The target is delta-endotoxin CytB, from Dikarya.

Target sequence: MANQKSTKFDNFSKLPSGLVHTSLEVTKYAGDYLKLEKDKSWYDWKSFKQSLDQYKGDDLTFDKYKEVTIDQHERTVQIMVDQIVKYLVDVLSIALGAAEIKALTATIQATFTTLKEKSSHGWLNFNKSSNGTNSSWEYRIQFAFPNPDIPDYFYALITTIKLEADITDESEWWGLVASSSKNFSAEIKAMELIVKEGFKDPNRK

Starting nanobody, numbered sequentially along the chain: QVQLVESGGALVQPGGSLRLSCAASGFTSEIIAIRWYRQAPGKEREWVAGMFLVVGRISYEDSVKGRFTISRDDARNTVYLQMNSLKPEDTAVYYCNVKSRPQYWGQGTQVTVSS

Predicted structure:
């Protein structure tokens, strides 16, 4: 395994081999803004945006940032997944084919049920609401897409997704299926970066 | 020496139009992107529009999409921001930014939209 752990959320689109190391550098850079406490974590988008605005190199450029909250009252997991995917596709600068959309959909669906693994670059966080009626999972997910016309560049999509539902028991999350119905909320923050081969995480020694 | 000179900021009524210009000179490094930012009083500077030359793309912030248009005149080495259907919330100092090595900022030009 390379010096960087990856999850299935980090790589649903295949990059040419020459860009893989650079994509790991983006993952490390974005990962520096994950803040960790014993019982909680959060992503410091403000500091990440400030770092990007101050970055002097020509091999990484911010091009857009978007955020949305998607609320669904008594709707299925499948409907919520479809809306999240539609939003992320709208952020992307490239058109995705059917196979890529299927892979993105599977990745987003997994955020409802299956990832319990912590990493410095993909963090899962479980929280209960203060009144105890809701709970949430928060994920950091990174996607990378090659630029077919300019082979030494790629797009990186850095996202955080906070999924909330009227679920009070953590184990109920693991029982969800596509037809399961809840009052779902998704808070999505997404940033697209244009990255050139050779980018190095500016925060490393 | 590198210079960025913005012009075209003015006081305008709601629904009006303005064209901002950013004249660029003295660049010897490859220009990666040309961007417009704005800053309203008491707010952080925000990205408005970008022309990403290497990847051949133009992007807009959602609140200006359909109303603002970024364009370039290569012969004059000038980038424009055509602003139509202006609203009071568009009131800000507008900055031209050129992403190269290093990046450069203009001095800003004031746009005021009020009745």
């Amino acid at each position: 395994m390379a010096n960087q752990k990856s999850t299935k959320f980090d790589n649903f689109s295949k990059l040419p081999s020459g860009l893989v190391h650079t994509s790991l550098e983006v993952t490390k850079y974005a990962g520096d803004y994950l803040k960790l406490e014993k019982d909680k974590s959060w992503y410091d988008w403000k500091s990440f945006k400030q770092s990007l605005d101050q970055y002097k190199g020509d091999d990484l450029t911010f091009d857009k940032y978007k955020e949305v909250t998607i609320d669904q009252h008594e709707r299925t997991v499948q409907i919520m997944v479809d809306q999240i995917v539609k939003y992320l596709v709208d952020v992307l600068s490239i058109a995705l084919g059917a196979a890529e959309i299927k892979a993105l959909t599977a990745t987003i669906q997994a955020t409802f049920t299956t990832l319990k693994e912590k990493s410095s670059h993909g963090w899962l966080n479980f929280n209960k609401s203060s009144n105890g009626t809701n709970s949430s999972w928060e994920y950091r997910i990174q996607f990378a897409f090659p630029n077919p016309d300019i082979p030494d560049y790629f797009y990186a999509l850095i996202t955080t997704i906070k999924l909330e539902a009227d679920i009070t028991d953590e184990s109920e999350w693991w029982g969800l299926v596509a037809s399961s119905s809840k009052n779902f909320s998704a808070e999505i923050k997404a940033m697209e970066l244009i990255v050139k081969e050779g980018f190095k995480d500016p925060n490393r020694k | 020496q590198v210079q960025l000179v913005e012009s075209g900021g003015a006081l305008v009524q709601p629904g009006g139009s303005l064209r901002l210009s950013c004249a660029a000179s003295g660049f010897t490094s490859e220009i990666i992107a040309i961007r417009w930012y704005r800053q309203a009083p008491g707010k952080e500077r925000e990205w408005v529009a970008g022309m990403f030359l290497v990847v051949g793309r133009i992007s807009y912030e959602d609140s200006v999409k359909g109303r603002f248009t970024i364009s370039r005149d290569d012969a004059r080495n000038t980038v424009y921001l055509q602003m139509n259907s202006l609203k009071p919330e568009d009131t800000a100092v507008y900055y031209c930014n050129v992403k190269s090595r290093p990046q450069y900022w203009g001095q800003g030009t004031q746009v005021t939209v009020s009745s």

All structures and outcomes here are computational predictions, and none has been tested experimentally.

The first mutant changes R to D at position 57, in CDR2, and predicted affinity falls. The mutation reverses a charge, but neither design has a reliably modelled binding mode, so no contact explains the loss. The starting design remains the incumbent.

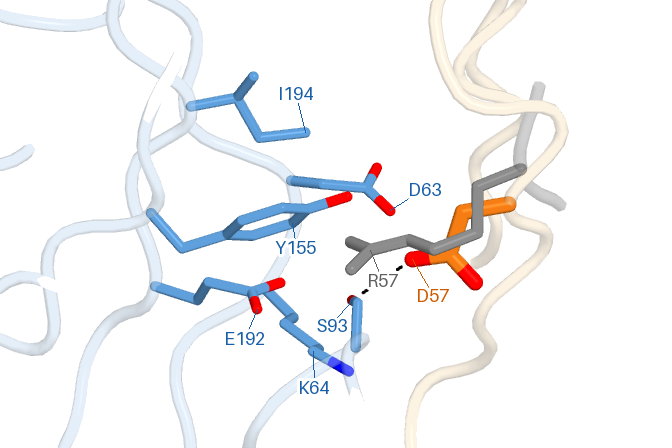
R to D at position 57 near target D63, S93 and E192, with the old side chain gray, the new one orange and the target's residues blue. Here and below, any dashes link polar atoms that lie close in one sampled model; some don't hold up in repeat predictions, and the text doesn't count them.

Q to E at position 103, in CDR3, gives what is expected to be a weaker binder. An acid replaces a neutral amide of similar shape, and the nanobody's placement stays uncertain.

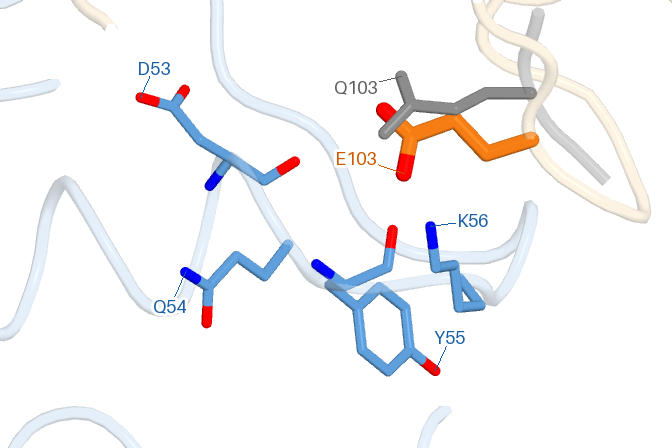
Q to E at position 103, with target D53, Y55 and K56.

With K to Y at position 99, also in CDR3, predicted affinity falls. A flexible, charged side chain becomes an aromatic one, but there is no dependable complex from which to read a cause.

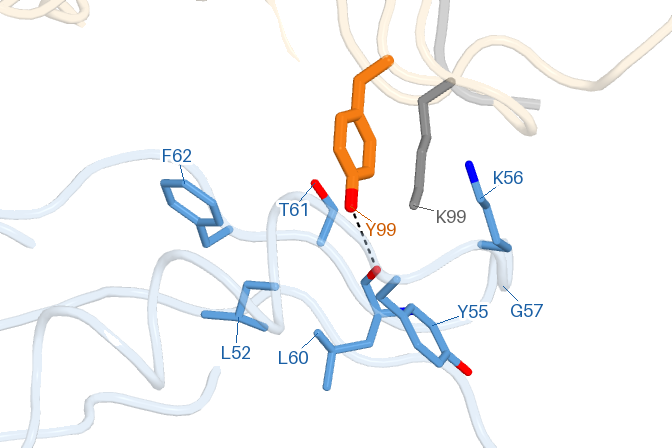
K to Y at position 99, with target Y55, G57 and T61.

R to T at position 57 leaves predicted affinity about level, and the incumbent stays. The binding mode is still unresolved. Since T is tolerated and D is not, gaining a negative charge may matter more here than losing the positive one.

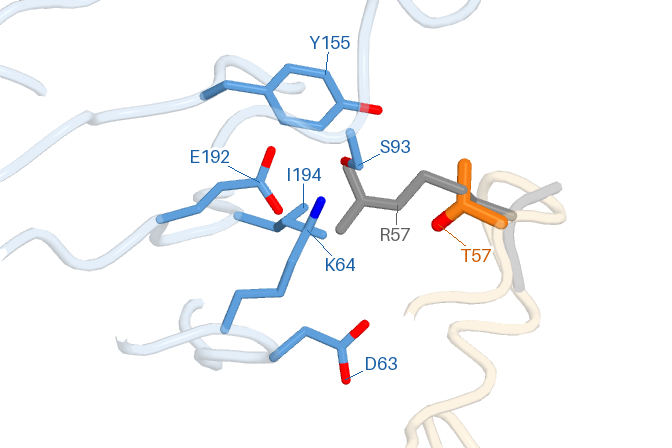
R to T at position 57, with target D63, S93 and E192.

The mutant with V to Y at position 55, in CDR2, is expected to be a weaker binder. A small aliphatic side chain becomes a large phenol, with no clear placement on the target before or after.

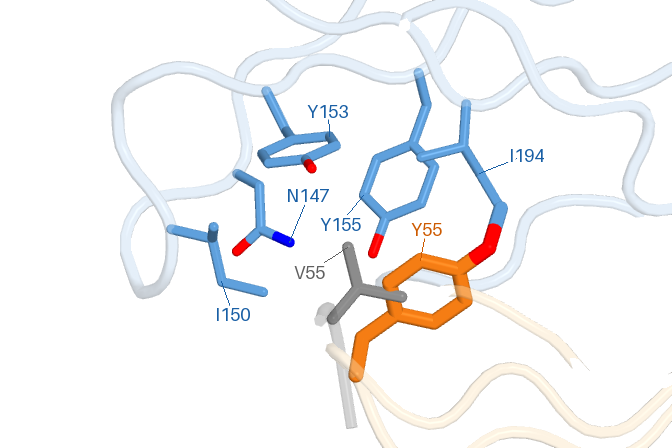
V to Y at position 55, with target I150, Y155 and I194.

For V to F at position 55, predicted affinity falls too, and docking remains uncertain. F lacks the hydroxyl of Y, so the two results together suggest that the bulky ring is the problem.

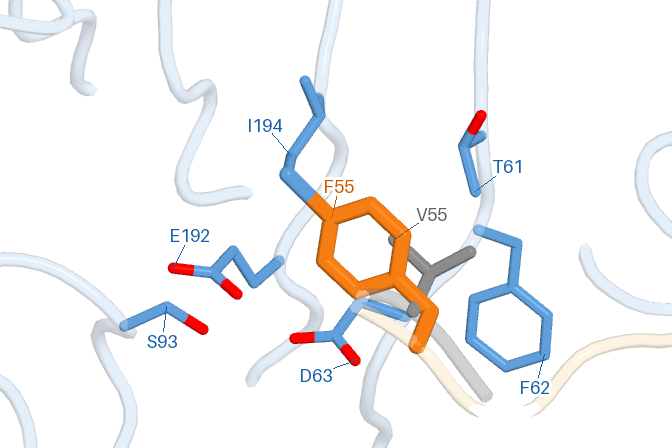
V to F at position 55, with the old binder laid onto the new pose and target D63, E192 and I194 drawn.

F to I at position 52, in CDR2, makes predicted affinity rise. A well-defined complex appears, with I52 lying against target T61, D63 and I194. A compact, branched side chain probably fits this partly hydrophobic strand surface better than a ring. This mutant becomes the incumbent.

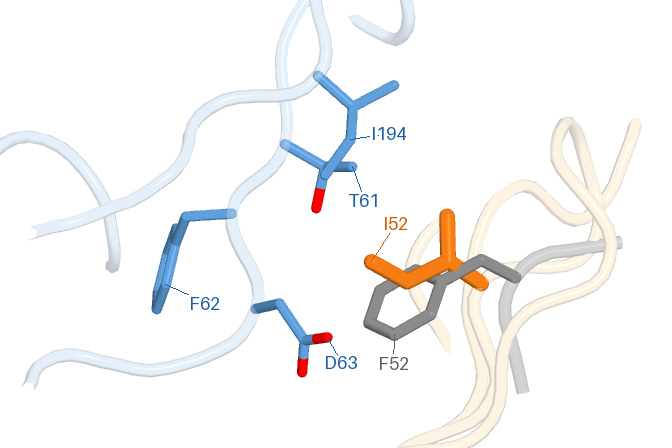
F to I at position 52, with target T61, D63 and I194.

The next mutant combines R to M at position 35, I to L at position 52 and V to Y at position 55. It is expected to be a much weaker binder. In the incumbent, CDR1 residue R35 grazes target T61 and F62, I52 meets T61, D63 and I194, and V55 rests on Y155. The mutant loses that defined placement. Y55 was already unfavorable alone, but the blame cannot be divided among the three.

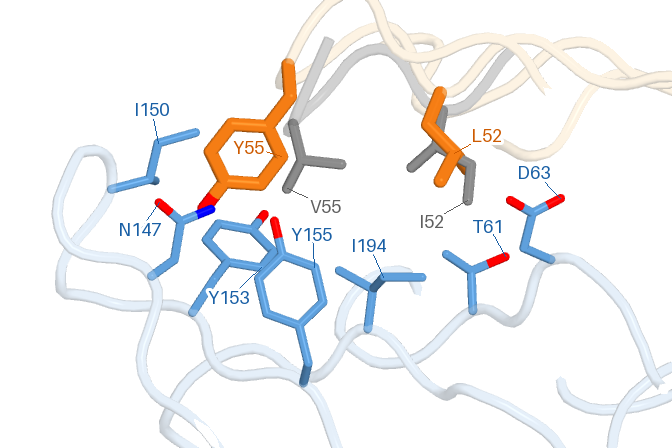
V to Y at position 55 and I to L at position 52, laid onto the earlier design's pose, with target D63, Y155 and I194.

With V to I at position 54, in CDR2, predicted affinity rises. Both side chains contact target Y153, and the extra carbon may cover that ring better. Elsewhere, nanobody E44 now reaches target K46, W47 meets F62 and V55 meets I194, while nanobody K65 no longer sits near the like-charged target K64. The gain may therefore reflect a small reseating of the whole nanobody. The incumbent now carries I52 and I54.

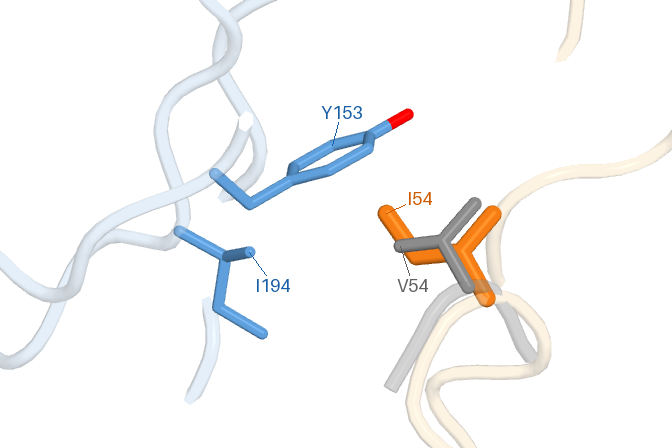
V to I at position 54, with target Y153 and I194.

A to S at position 33, S to A at position 100 and P to L at position 102 together give what is expected to be a weaker binder. In CDR1, S33 turns a light contact with target T61 into a hydrogen bond. In CDR3, A100 brushes only D58, where S100 also brushed K56 and G57, and L102 is looser against K56 than P102 was.

Nanobody R57 gains salt bridges to target D63 and E192, and K99 a hydrogen bond to the L60 backbone. However, nanobody Q103 loses its bond to the target L52 backbone, and both Q103 and W105 lose their packing with D53. The new polar contacts apparently fail to make up for a looser CDR3.

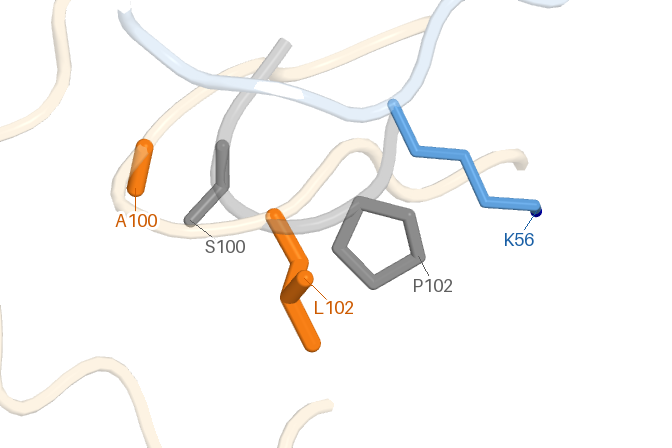
S to A at position 100 and P to L at position 102, with target K56.

Predicted affinity holds roughly steady with Q to N at position 103. Q103 lies against target D53 and hydrogen bonds to the backbone of L52, D53 and Y55, whereas the shorter N103 keeps only the D53 bond. The other contacts seem dispensable, though the incumbent keeps Q.

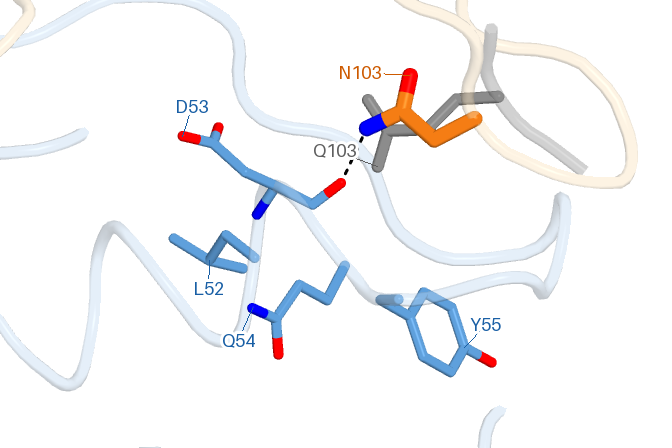
Q to N at position 103, with target L52, D53 and Y55.

After I to V at position 34, in CDR1, predicted affinity falls sharply. Neither side chain makes lasting contact with the target. Yet nanobody R35 loses its hydrogen bond to the target F62 backbone, E44 leaves K46 and W47 leaves F62, while Y37 gains a hydrogen bond to D53. Position 34 usually points into a nanobody's core, so removing a carbon may shift the surface it supports.

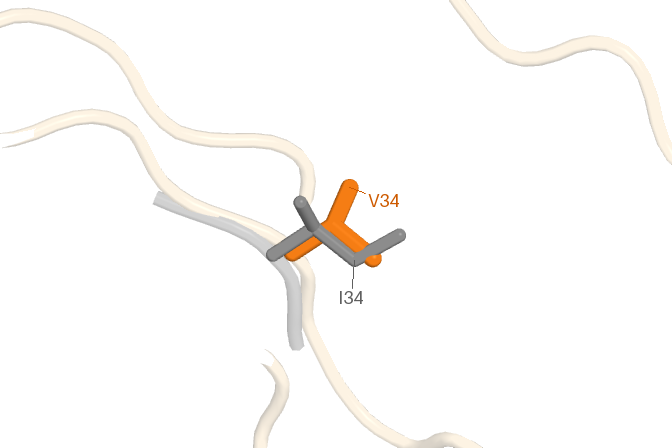
I to V at position 34, with no target residue close enough to draw.

A mutant with I to Y at position 52, I to V at position 54 and Q to N at position 103 is expected to be a far weaker binder. Its placement is uncertain, so the contacts of I52 with target D63 and I194, I54 with Y153 and Q103 around D53 can no longer be traced. N103 was neutral alone, which points toward the CDR2 pair: one restores a ring at 52 and the other undoes the gain at 54.

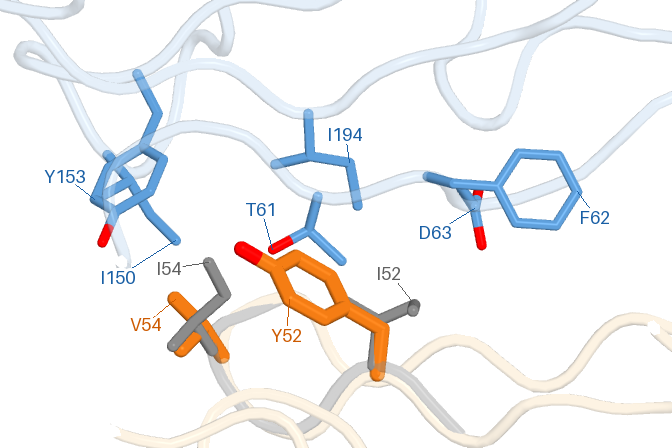
I to Y at position 52 and I to V at position 54, with target D63, Y153 and I194.

Combining I to V at position 52, I to V at position 54 and S to V at position 59 makes predicted affinity fall steeply. No reliable complex remains. Shortening both isoleucines may underfill the contact with target I194 and Y153, while V59 removes a hydroxyl beside target K64. Their separate effects are unresolved.

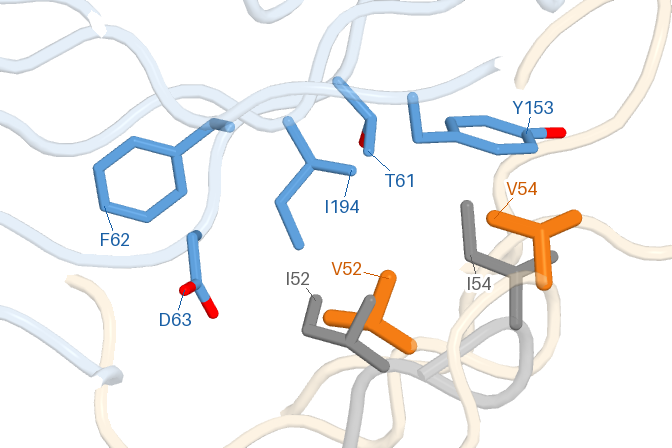
I to V at positions 52 and 54, with target D63, Y153 and I194.

With V to E at position 55, K to R at position 99 and S to F at position 100, the nanobody is expected to be a much weaker binder. In the incumbent, V55 touches target I194, K99 lies on T61 and hydrogen bonds to the Y55 and G57 backbone, and S100 skims K56 to D58. The mutant has no settled binding mode. Charge beside I194 or added bulk against the target loop could each be responsible.

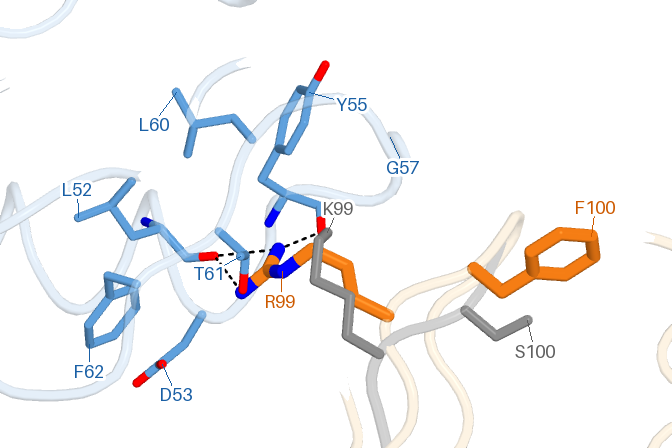
K to R at position 99 and S to F at position 100, with target Y55, G57 and T61.

I to R at position 52, K to F at position 99 and P to E at position 102 bring a large fall in predicted affinity. The modelled placement again becomes unreliable. R52 puts a long, charged side chain where I52 met target D63 and I194, F99 cannot donate the hydrogen bonds K99 made, and E102 replaces the proline resting on target K56. No one mutation is isolated as the cause.

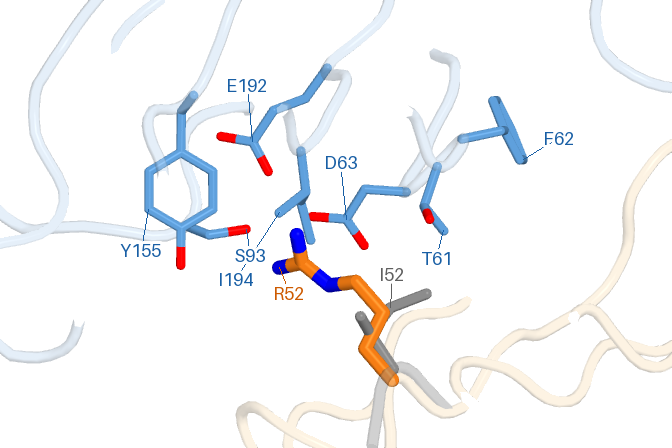
I to R at position 52, laid onto the earlier design's pose, with target D63, E192 and I194.

For R to V at position 57, P to D at position 102 and Q to N at position 103, predicted affinity rises sharply. V57 stays against target S93 but gives up the hydrogen bond R57 made to its backbone. D102 lies along target K56, as P102 did, and may benefit from the opposite charge, although no salt bridge is modelled. N103 still touches D53 and bonds to its backbone, without the bonds to L52 and Y55.

Nanobody R101 gains a backbone-to-backbone hydrogen bond with target G57, while W105 leaves D53. CDR3 may be better seated, but the contacts do not fully explain so large a gain. N103 was neutral alone, and the other two mutations are not separated. All three pass into the incumbent.

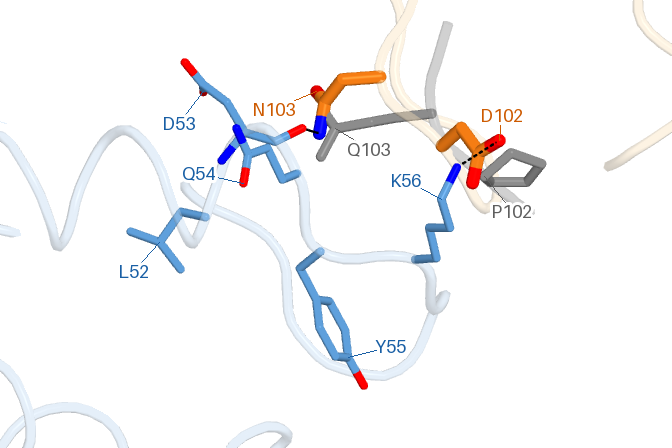
Q to N at position 103 and P to D at position 102, with target D53 and K56.

This incumbent is the best design overall. It carries I52, I54, V57, D102 and N103, has a confidently modelled interface, and is expected to be a much stronger binder than the start.

Final sequence: QVQLVESGGALVQPGGSLRLSCAASGFTSEIIAIRWYRQAPGKEREWVAGMILIVGVISYEDSVKGRFTISRDDARNTVYLQMNSLKPEDTAVYYCNVKSRDNYWGQGTQVTVSS

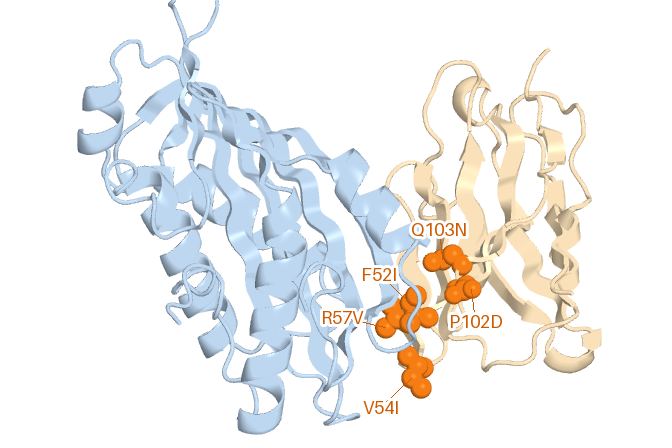
The whole final complex, with the target pale blue, the binder pale orange and the side chains that differ from the start as orange spheres.

Against this target, the predictions favor branched aliphatic side chains in CDR2: I52 against target D63 and I194, I54 against Y153, and V55 against I150 and I194. The two isoleucines have the clearest support, since each raises predicted affinity as a single mutation. V57, beside target S93, is supported only in combination.

For the target stretch from D53 to G57, they favor a polar CDR3 that bonds to the backbone. Nanobody K99 reaches Y55 and G57, R101 reaches K56 and G57, and an amide at 103 reaches D53, with D102 alongside K56.

Around these patches, nanobody I32 meets target D58 and T61, R35 and W47 hold F62, and S59 hydrogen bonds to D63 and K64. Framework E44 and D62 form salt bridges with target K46 and K66, although nanobody K65 remains close to the like-charged K66.

The predictions argue against aromatic rings at nanobody positions 52, 55 and 99, acids at 57 and 103, and shortening I34, which appears to support the interface without touching the target.